# Side-chain recognition between a nanobody and a BAG domain-containing protein

The target was a BAG domain-containing protein from Chromatiaceae: MSMPAIQEQFPTTQVHSIESSPSTHDGSDHEQGWGLQRQQIAQHLLRDVETQRLPEALAIRKQVFSGEPITTAESDILAQMVKTVDQAAALMDDEQDLGNVRRGVAKLRDEILARASLN

The starting binder was a nanobody (VHH) of 118 residues: QVQLVESGGGLVQAGGSLRLSCVVSGSVSYNFISGWYRQAPGKQRELVAAIINDSNPYYVDSVKGRFTISKDNAKKTVYLQMNSLKPEDTADYFCNLIQLGGPGADVWGQGTQVTVSS

The predicted pose of the binder on its target:
């Protein structure tokens, strides 16, 4: 089982310039400032993943790969990481470059849970 | 159908406090983001605070440390506690639910007026 460097999945998450390309959907009459506010929330969520959720998930991974079982609280932390990225992606246009981040956090969660089931 | 009803606005002196409530009726998915917005006369509506998960609130800089967003899932209510109010906080305050996933439109309430006098 490959243990790819998770940093390769998120090498430039914080360099994503979300504010430079606000998007509008389906021709609705939303004001330009409304789309910018969605991007502000999404940017906050992505920074939270980078600075809080991902480090927590990596700490859990270290424990699990050393042979420790996963707790319910730790499983919830992994679920919240994935949910946070999905929420950020839903606030942005489908053409935003978040697919790699979404796949990366989901893969990380799945690797940890798969290893935990063997412990 | 989802409906939002705001309450709790009013006239308050500078330095005072108000608590806004937004009651959500109808079927609500766990994939909503709740937010409070405000619009002062002649200005565009601006985000004030959003709550994504119970432990992940977002605030604009002008209200950090003074305003607290929270929710009570059992009561289907989103709150905005506003402390240390300033005249520049005077605005119509709107509750909003952002629907995640799919092409659904966001849901807005009718607003509640907050007036802060000096």
């Amino acid at each position: 089982m490959s243990m790819p460097a998770i940093q390769e999945q998120f090498p430039t998450t914080q360099v994503h310039s979300i504010e430079s390309s606000p998007s509008t959907h389906d021709g609705s009459d939303h004001e330009q400032g409304w789309g910018l506010q969605r991007q502000q929330i999404a940017q906050h969520l992505l920074r939270d993943v980078e600075t809080q959720r991902l480090p927590e998930a990596l700490a859990i991974r270290k424990q699990v790969f050393s042979g420790e079982p996963i707790t319910t609280a730790e499983s919830d932390i992994l679920a919240q990481m994935v949910k946070t990225v999905d929420q950020a992606a839903a606030l942005m246009d489908d053409e935003q470059d978040l697919g790699n981040v979404r796949r990366g956090v989901a893969k990380l969660r799945d690797e940890i849970l798969a290893r935990a089931s063997l412990n | 159908q989802v409906q939002l009803v705001e309450s709790g606005g009013g006239l308050v002196q500078a330095g005072g406090s108000l608590r806004l409530s937004c009651v959500v009726s109808g079927s609500v998915s766990y994939n909503f983001i709740s937010g409070w917005y405000r619009q002062a006369p002649g200005k565009q509506r601006e985000l004030v605070a959003a709550i994504i998960n119970d432990s992940n609130p977002y605030y604009v800089d002008s209200v950090k440390g003074r305003f607290t967003i929270s929710k009570d899932n059992a009561k289907k209510t989103v709150y905005l506690q506003m402390n240390s109010l300033k005249p520049e906080d005077t605005a119509d305050y709107f509750c909003n639910l952002i629907q995640l996933g799919g092409p659904g439109a966001d849901v807005w309430g009718q607003g509640t007026q907050v007036t802060v006098s000096s």

Residues are numbered sequentially along each chain, not by an antibody scheme. All structures and binding effects described here were computed, and none was measured.

The site lay on helices of the target. The nanobody framework met target Trp34, Gln37 and Ile41 through Tyr37, Arg45, Leu47 and Trp108. Among the binding loops, CDR2 covered the target's nonpolar Ile41 and Leu45 and its polar His44 and Asp48. CDR1 reached target Leu91, while CDR3 contacted target Trp34, Arg38, Gln87 and Leu91. Each mutant was made from the current lead, initially this starting design, and compared with it.

## Asn56Ser and Tyr58Leu

In the binder's CDR2, Asn56 hydrogen-bonded to target His44 and Asp48, and Tyr58 rested against the same histidine. Replacing them with serine and leucine was predicted to diminish binding.

No reliable pose emerged, so the new contacts were unknown. Serine may have been too short to bridge both partners, and leucine lacked a flat ring to lay against histidine.

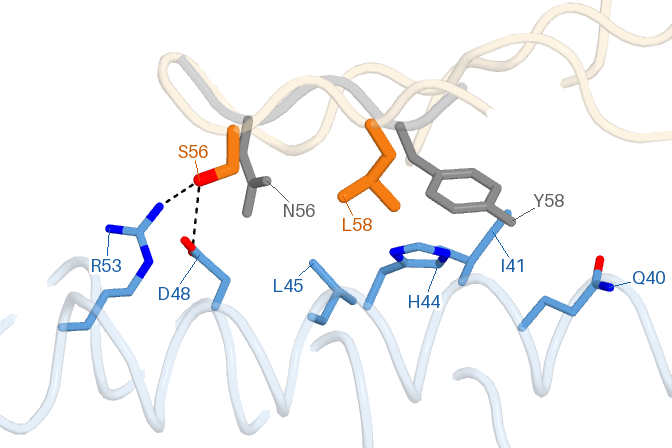
Asn56Ser and Tyr58Leu are shown near target His44 and Asp48, with old side chains in gray, new ones in orange and target residues in blue. The close-ups each come from a single predicted structure, whose polar contacts are dashed; a bond that most other predictions lack is treated as absent in the text.

## Pro57Asn and Tyr58Asn

Asparagine replaced both Pro57, which only grazed target His44, and Tyr58, which lay against it. The mutant underperformed in silico.

Its placement on the target was uncertain. A small amide probably could not supply the contact surface of tyrosine, although removing proline could also have loosened the loop.

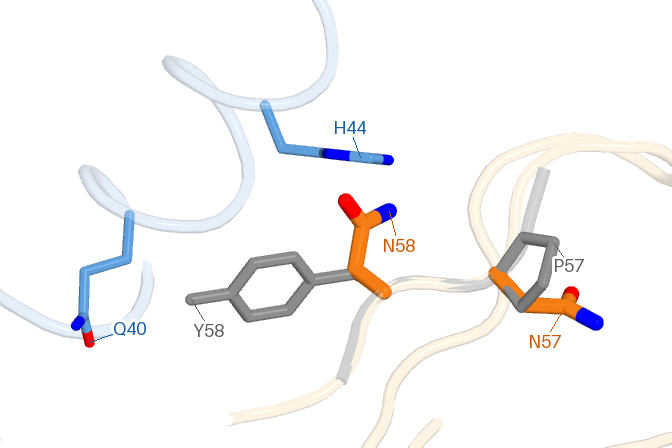
Pro57Asn and Tyr58Asn are overlaid on the earlier design's pose beside target Gln40 and His44.

## Tyr30Ser and Tyr58Asn

This mutant paired Tyr58Asn, at the contact with target His44, with serine in place of CDR1 Tyr30, which had no consistent target partner. It was inferior by the score.

The model did not settle on a binding mode. Because Tyr30 made no steady contact, loss of the Tyr58 ring was the simpler explanation, but an indirect effect through CDR1 remained possible.

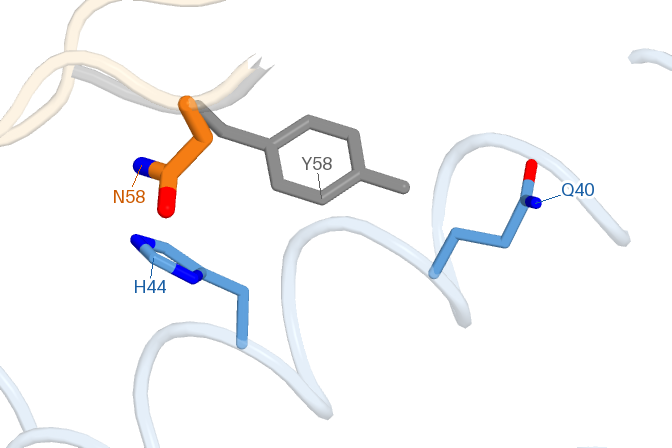
Tyr58Asn is superimposed on the earlier pose with target Gln40 and His44.

## Ile52Lys and Leu100Ser

Binder Ile52, which sat against target Ile41 and Leu45, became lysine. Binder Leu100, which leaned on target Gln87 and Leu91, became serine. Together the substitutions were expected to hurt.

No dependable complex was obtained. Lysine would have brought a charge to a nonpolar patch and serine would have removed hydrophobic surface, so either could have been responsible.

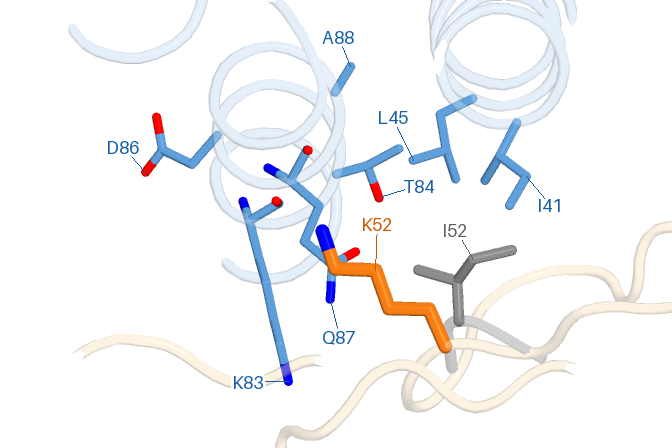
Ile52Lys is laid onto the earlier pose among target Ile41, Leu45, Lys83 and Gln87.

## Asn56Asp and Tyr58Phe

Aspartate replaced Asn56, the hydrogen-bonding partner of target His44 and Asp48, while phenylalanine replaced Tyr58 beside that histidine. In silico, the pair underperformed the current lead.

The new side chains could not be placed with confidence. Aspartate resembles asparagine in shape but lacks its donor group, and its charge may have repelled target Asp48. The missing tyrosine hydroxyl could also have mattered.

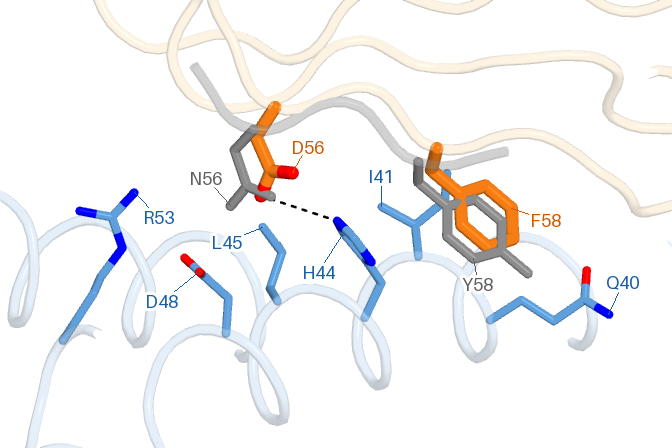
Asn56Asp and Tyr58Phe appear with target Gln40, His44 and Asp48.

## Gly101Ser and Asp106Pro

In CDR3, Gly101 brushed target Ala90, and Asp106 lay against target Trp34 while forming a salt bridge with target Arg38. Changing them to serine and proline gave a mutant that was inferior by the score.

Its pose was unresolved. Proline could not have retained the charge pair and may also have distorted the loop, while the effect of serine could not be separated.

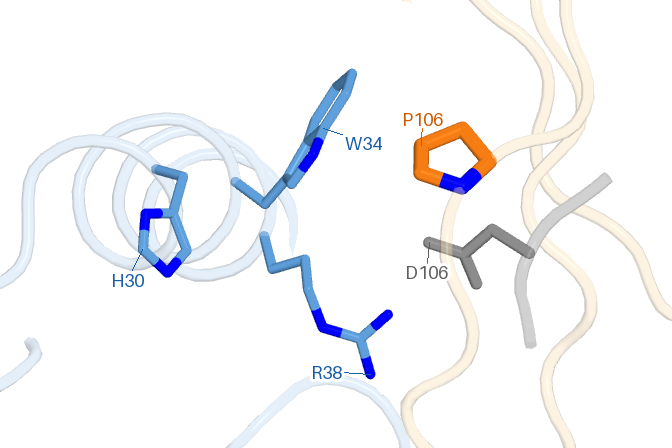
Asp106Pro is drawn with target His30, Trp34 and Arg38.

## Ile98Tyr and Asp106Arg

Tyrosine replaced Ile98, which made glancing contact with target Arg38, Ile41 and Leu91, and arginine replaced the salt-bridging Asp106. The prediction was for diminished binding.

No trustworthy geometry was available, but reversing the charge plausibly turned attraction to target Arg38 into repulsion. The larger tyrosine may have added crowding.

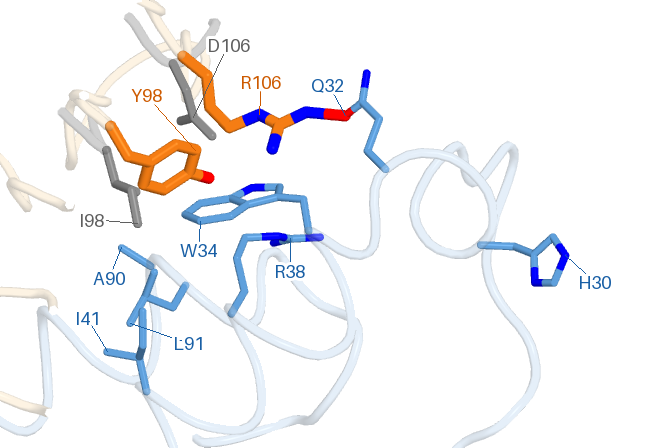
Ile98Tyr and Asp106Arg are shown with target Trp34, Arg38, Ile41 and Leu91.

## Asn53Asp and Pro57Thr

Binder Asn53, only loosely in touch with target Gln80, Thr84 and Gln87, became aspartate. Pro57, at the margin of target His44, became threonine. This mutant outperformed the starting design in silico and became the current lead, carrying both substitutions forward.

Asp53 formed a hydrogen bond with target Gln80 and a salt bridge with target Lys83, and Thr57 made a backbone hydrogen bond to target His44. A carboxylate complements lysine, and replacing proline frees a backbone NH and relaxes the chain's geometry. Two marginal contacts had become specific polar ones, and either or both could have explained the gain.

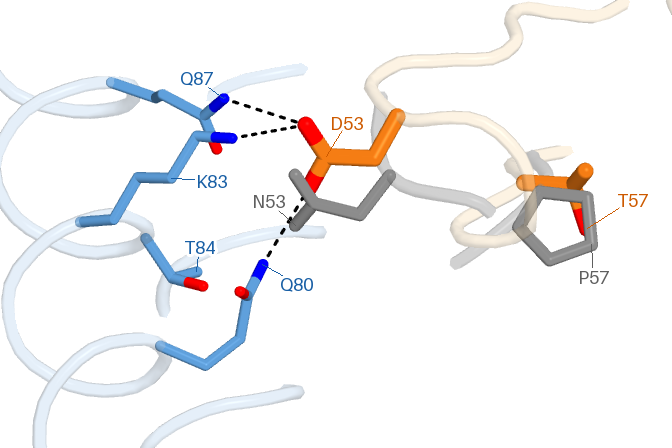
The Asn53Asp and Pro57Thr mutant is shown with target Gln80, Lys83, Thr84 and Gln87.

## Ile52Tyr and Tyr58His

Tyrosine took the place of Ile52 at the target's Ile41 and Leu45 patch, and histidine that of Tyr58 beside target His44. The mutant was far inferior to the current lead by the score.

It yielded no convincing pose. Tyrosine may have been too bulky for the space isoleucine filled, and histidine offered a smaller, more polar ring at position 58.

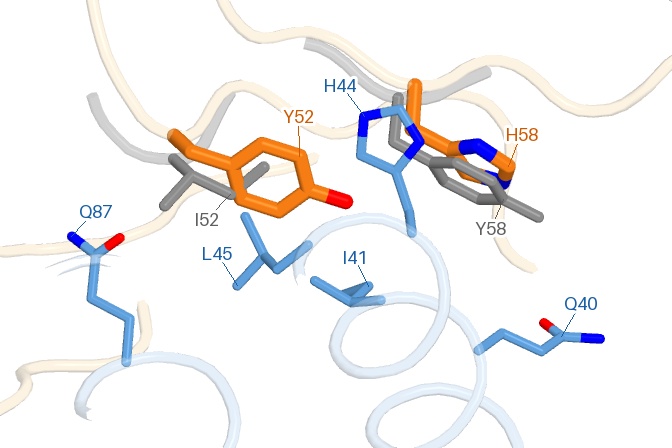
Ile52Tyr and Tyr58His appear beside target Ile41, His44 and Leu45.

## Asn56Tyr and Asp106Asn

Binder Asn56, bonded to target His44 and Asp48, became tyrosine. Asparagine replaced Asp106, which in the current lead hydrogen-bonded to target Trp34 as well as pairing with target Arg38. These substitutions were expected to hurt considerably.

The interface could not be modelled reliably. Likely costs were the loss of negative charge at position 106 and the intrusion of a large ring where a compact amide had served two partners.

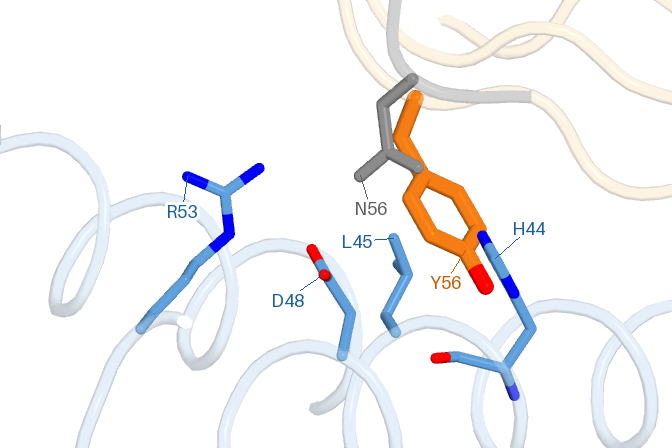
Asn56Tyr is overlaid on the earlier pose near target His44, Leu45, Asp48 and Arg53.

## Ile33Lys and Thr57Ser

CDR1 Ile33, nestled against target Ile41 and Leu91, was changed to lysine, and Thr57, whose backbone bonded to target His44, to serine. The mutant underperformed by a wide margin in silico.

Its contacts remained undetermined. Serine could in principle have kept a backbone bond, so a charge beside two hydrophobic residues seemed the likelier liability.

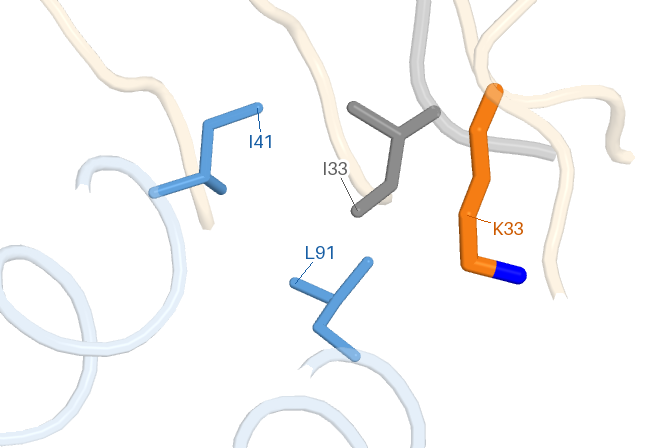
Ile33Lys is drawn with target Ile41 and Leu91.

## Tyr58Asn and Gln99Asn

Asparagine was substituted for Tyr58, the ring against target His44, and for CDR3 Gln99, which had no lasting target contact. Binding was predicted to diminish sharply.

No clear pose resulted. Tyr58Asn had now fared poorly with three different companions, which suggested that the tyrosine mattered, although it was never changed alone.

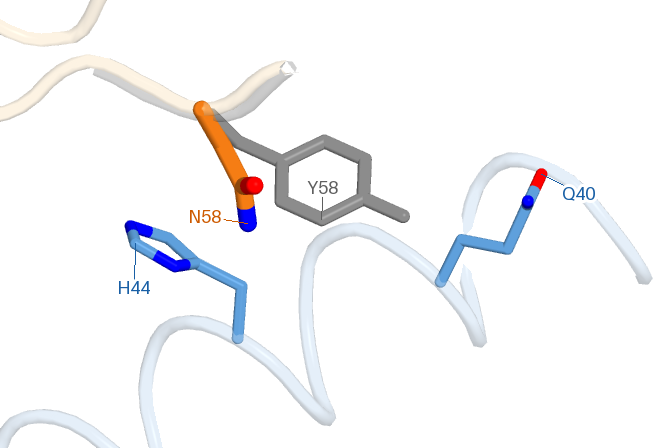
Tyr58Asn is placed on the earlier design's pose next to target Gln40 and His44.

## Ile52Arg and Thr57Val

Arginine replaced Ile52, which contacted target Ile41 and Leu45, and valine replaced Thr57, the backbone partner of target His44. By the score, the result was greatly inferior.

The bound arrangement was uncertain. Valine preserved threonine's shape and backbone, whereas arginine, like lysine and tyrosine before it, was longer and more polar than isoleucine. Position 52 therefore seemed to favor a compact hydrophobic group.

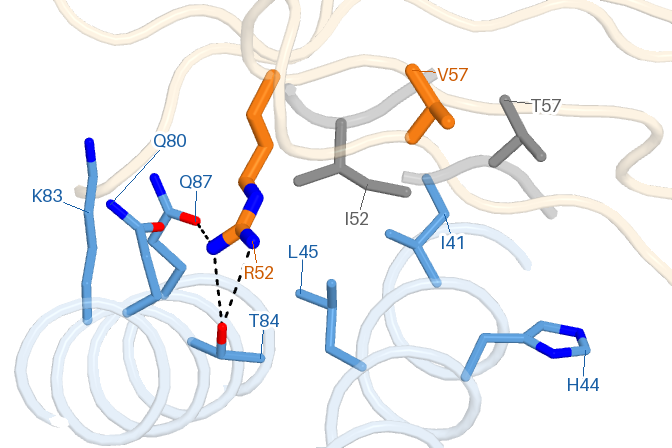
Ile52Arg and Thr57Val are shown among target Ile41, His44, Leu45 and Lys83.

## Gly104Val and Asp106Glu

In CDR3, Gly104, which skimmed target Arg38, became valine. Asp106, engaged with target Trp34 and Arg38, became glutamate. The pair was predicted to boost binding greatly, and both substitutions were carried into the current lead.

Val104 settled against target Ala90. Glu106 kept the salt bridge with target Arg38 and also lay along that residue, giving up the contacts with target Trp34. Elsewhere, binder Asn31 gained a hydrogen bond to target Gln87, and binder Ile52 lost its contact with target Ile41. Added nonpolar surface and a longer acidic side chain plausibly improved the fit, but their contributions could not be separated.

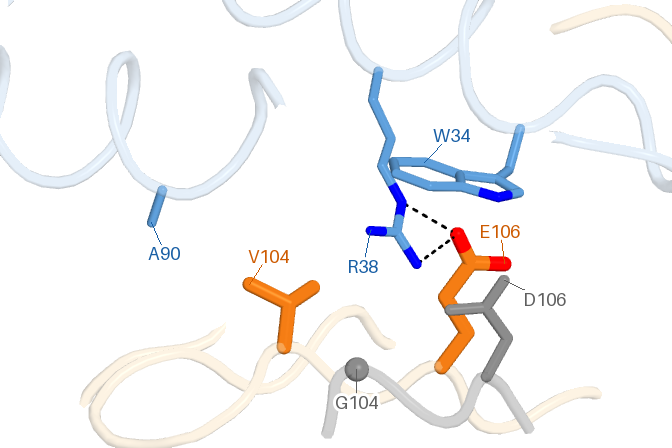
Gly104Val and Asp106Glu appear with target Trp34, Arg38 and Ala90.

## Asn56Leu and Tyr58Phe

Leucine replaced Asn56, still bonded to target His44 and Asp48, and phenylalanine replaced Tyr58, which now touched target Gln40 as well as His44. The mutant markedly underperformed the current lead in silico.

Leu56 remained against both target partners but formed neither hydrogen bond. Phe58 kept the contact with target His44 and lost that with Gln40. Filling the space was apparently insufficient without the amide, the hydroxyl or both.

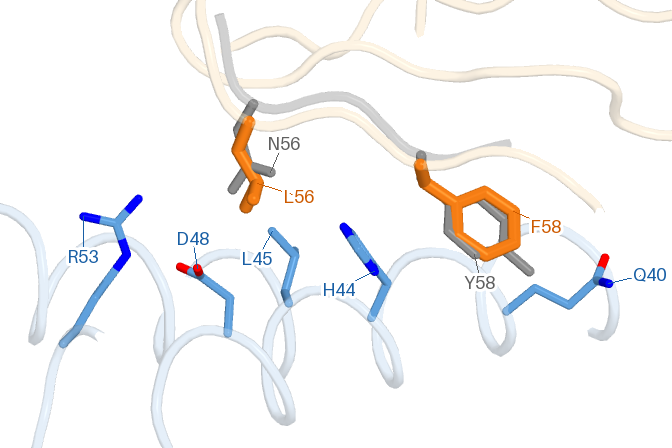
Asn56Leu and Tyr58Phe are drawn beside target Gln40, His44 and Asp48.

## Ile33Phe and Leu100Tyr

Binder Ile33, in contact with target Ile41 and Leu91, became phenylalanine, and Leu100, resting on target Gln87, became tyrosine. The combination was expected to hurt severely.

No well-defined complex was found. Both substitutions put larger, rigid rings in place of aliphatic groups, so crowding was a reasonable inference.

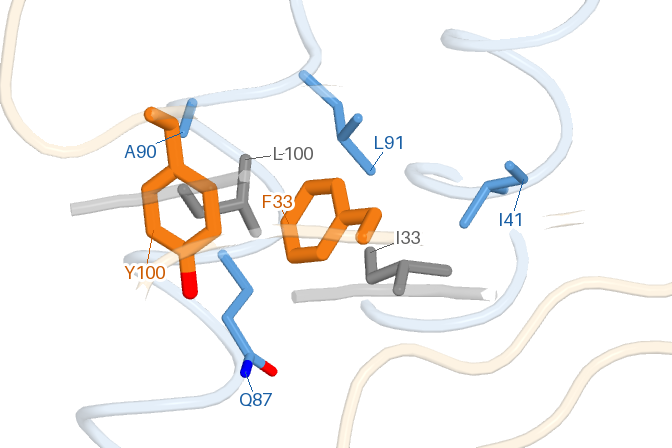
Ile33Phe and Leu100Tyr are shown with target Ile41, Gln87, Ala90 and Leu91.

## The final design and the target's preferences

The best design carried Asn53Asp, Pro57Thr, Gly104Val and Asp106Glu. It far outperformed the starting nanobody in silico, and its interface was predicted with moderate confidence.

Its sequence was: QVQLVESGGGLVQAGGSLRLSCVVSGSVSYNFISGWYRQAPGKQRELVAAIIDDSNTYYVDSVKGRFTISKDNAKKTVYLQMNSLKPEDTADYFCNLIQLGGPVAEVWGQGTQVTVSS

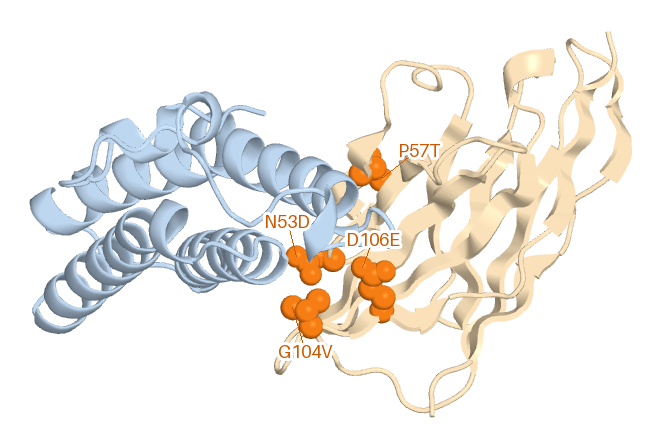
The whole final complex is shown with the target in pale blue, the binder in pale orange and the side chains that differ from the start as orange spheres.

The predictions favored an aliphatic center. Binder Ile33, Leu47, Ala50, Ile52 and Ile98 covered target Ile41, Leu45 and Leu91, with Val104 against target Ala90 and Leu100 against target Gln87. Framework Tyr37 and the Arg45 backbone held target Gln37, although the framework was never varied.

Around that center, they favored matched polar groups: aspartate at binder position 53 for target Lys83, Gln80 and Gln87, and glutamate at 106 for target Arg38. Binder Asn31 also bonded to target Gln87. Target His44 was best served by the binder's Asn56 amide, Thr57 backbone and Tyr58 ring, with the amide also reaching target Asp48.

The predictions disfavored mutants with positive charges or aromatic rings at binder positions 33 and 52, those without an acid at 106, and every tested replacement of Asn56, Tyr58, Ile98 or Leu100. Because substitutions always came in pairs, these preferences remained inferences about individual positions. Together they pointed to a binder with compact hydrophobic side chains in the middle, an amide and a tyrosine at the target's histidine, and acids facing its lysine and arginine.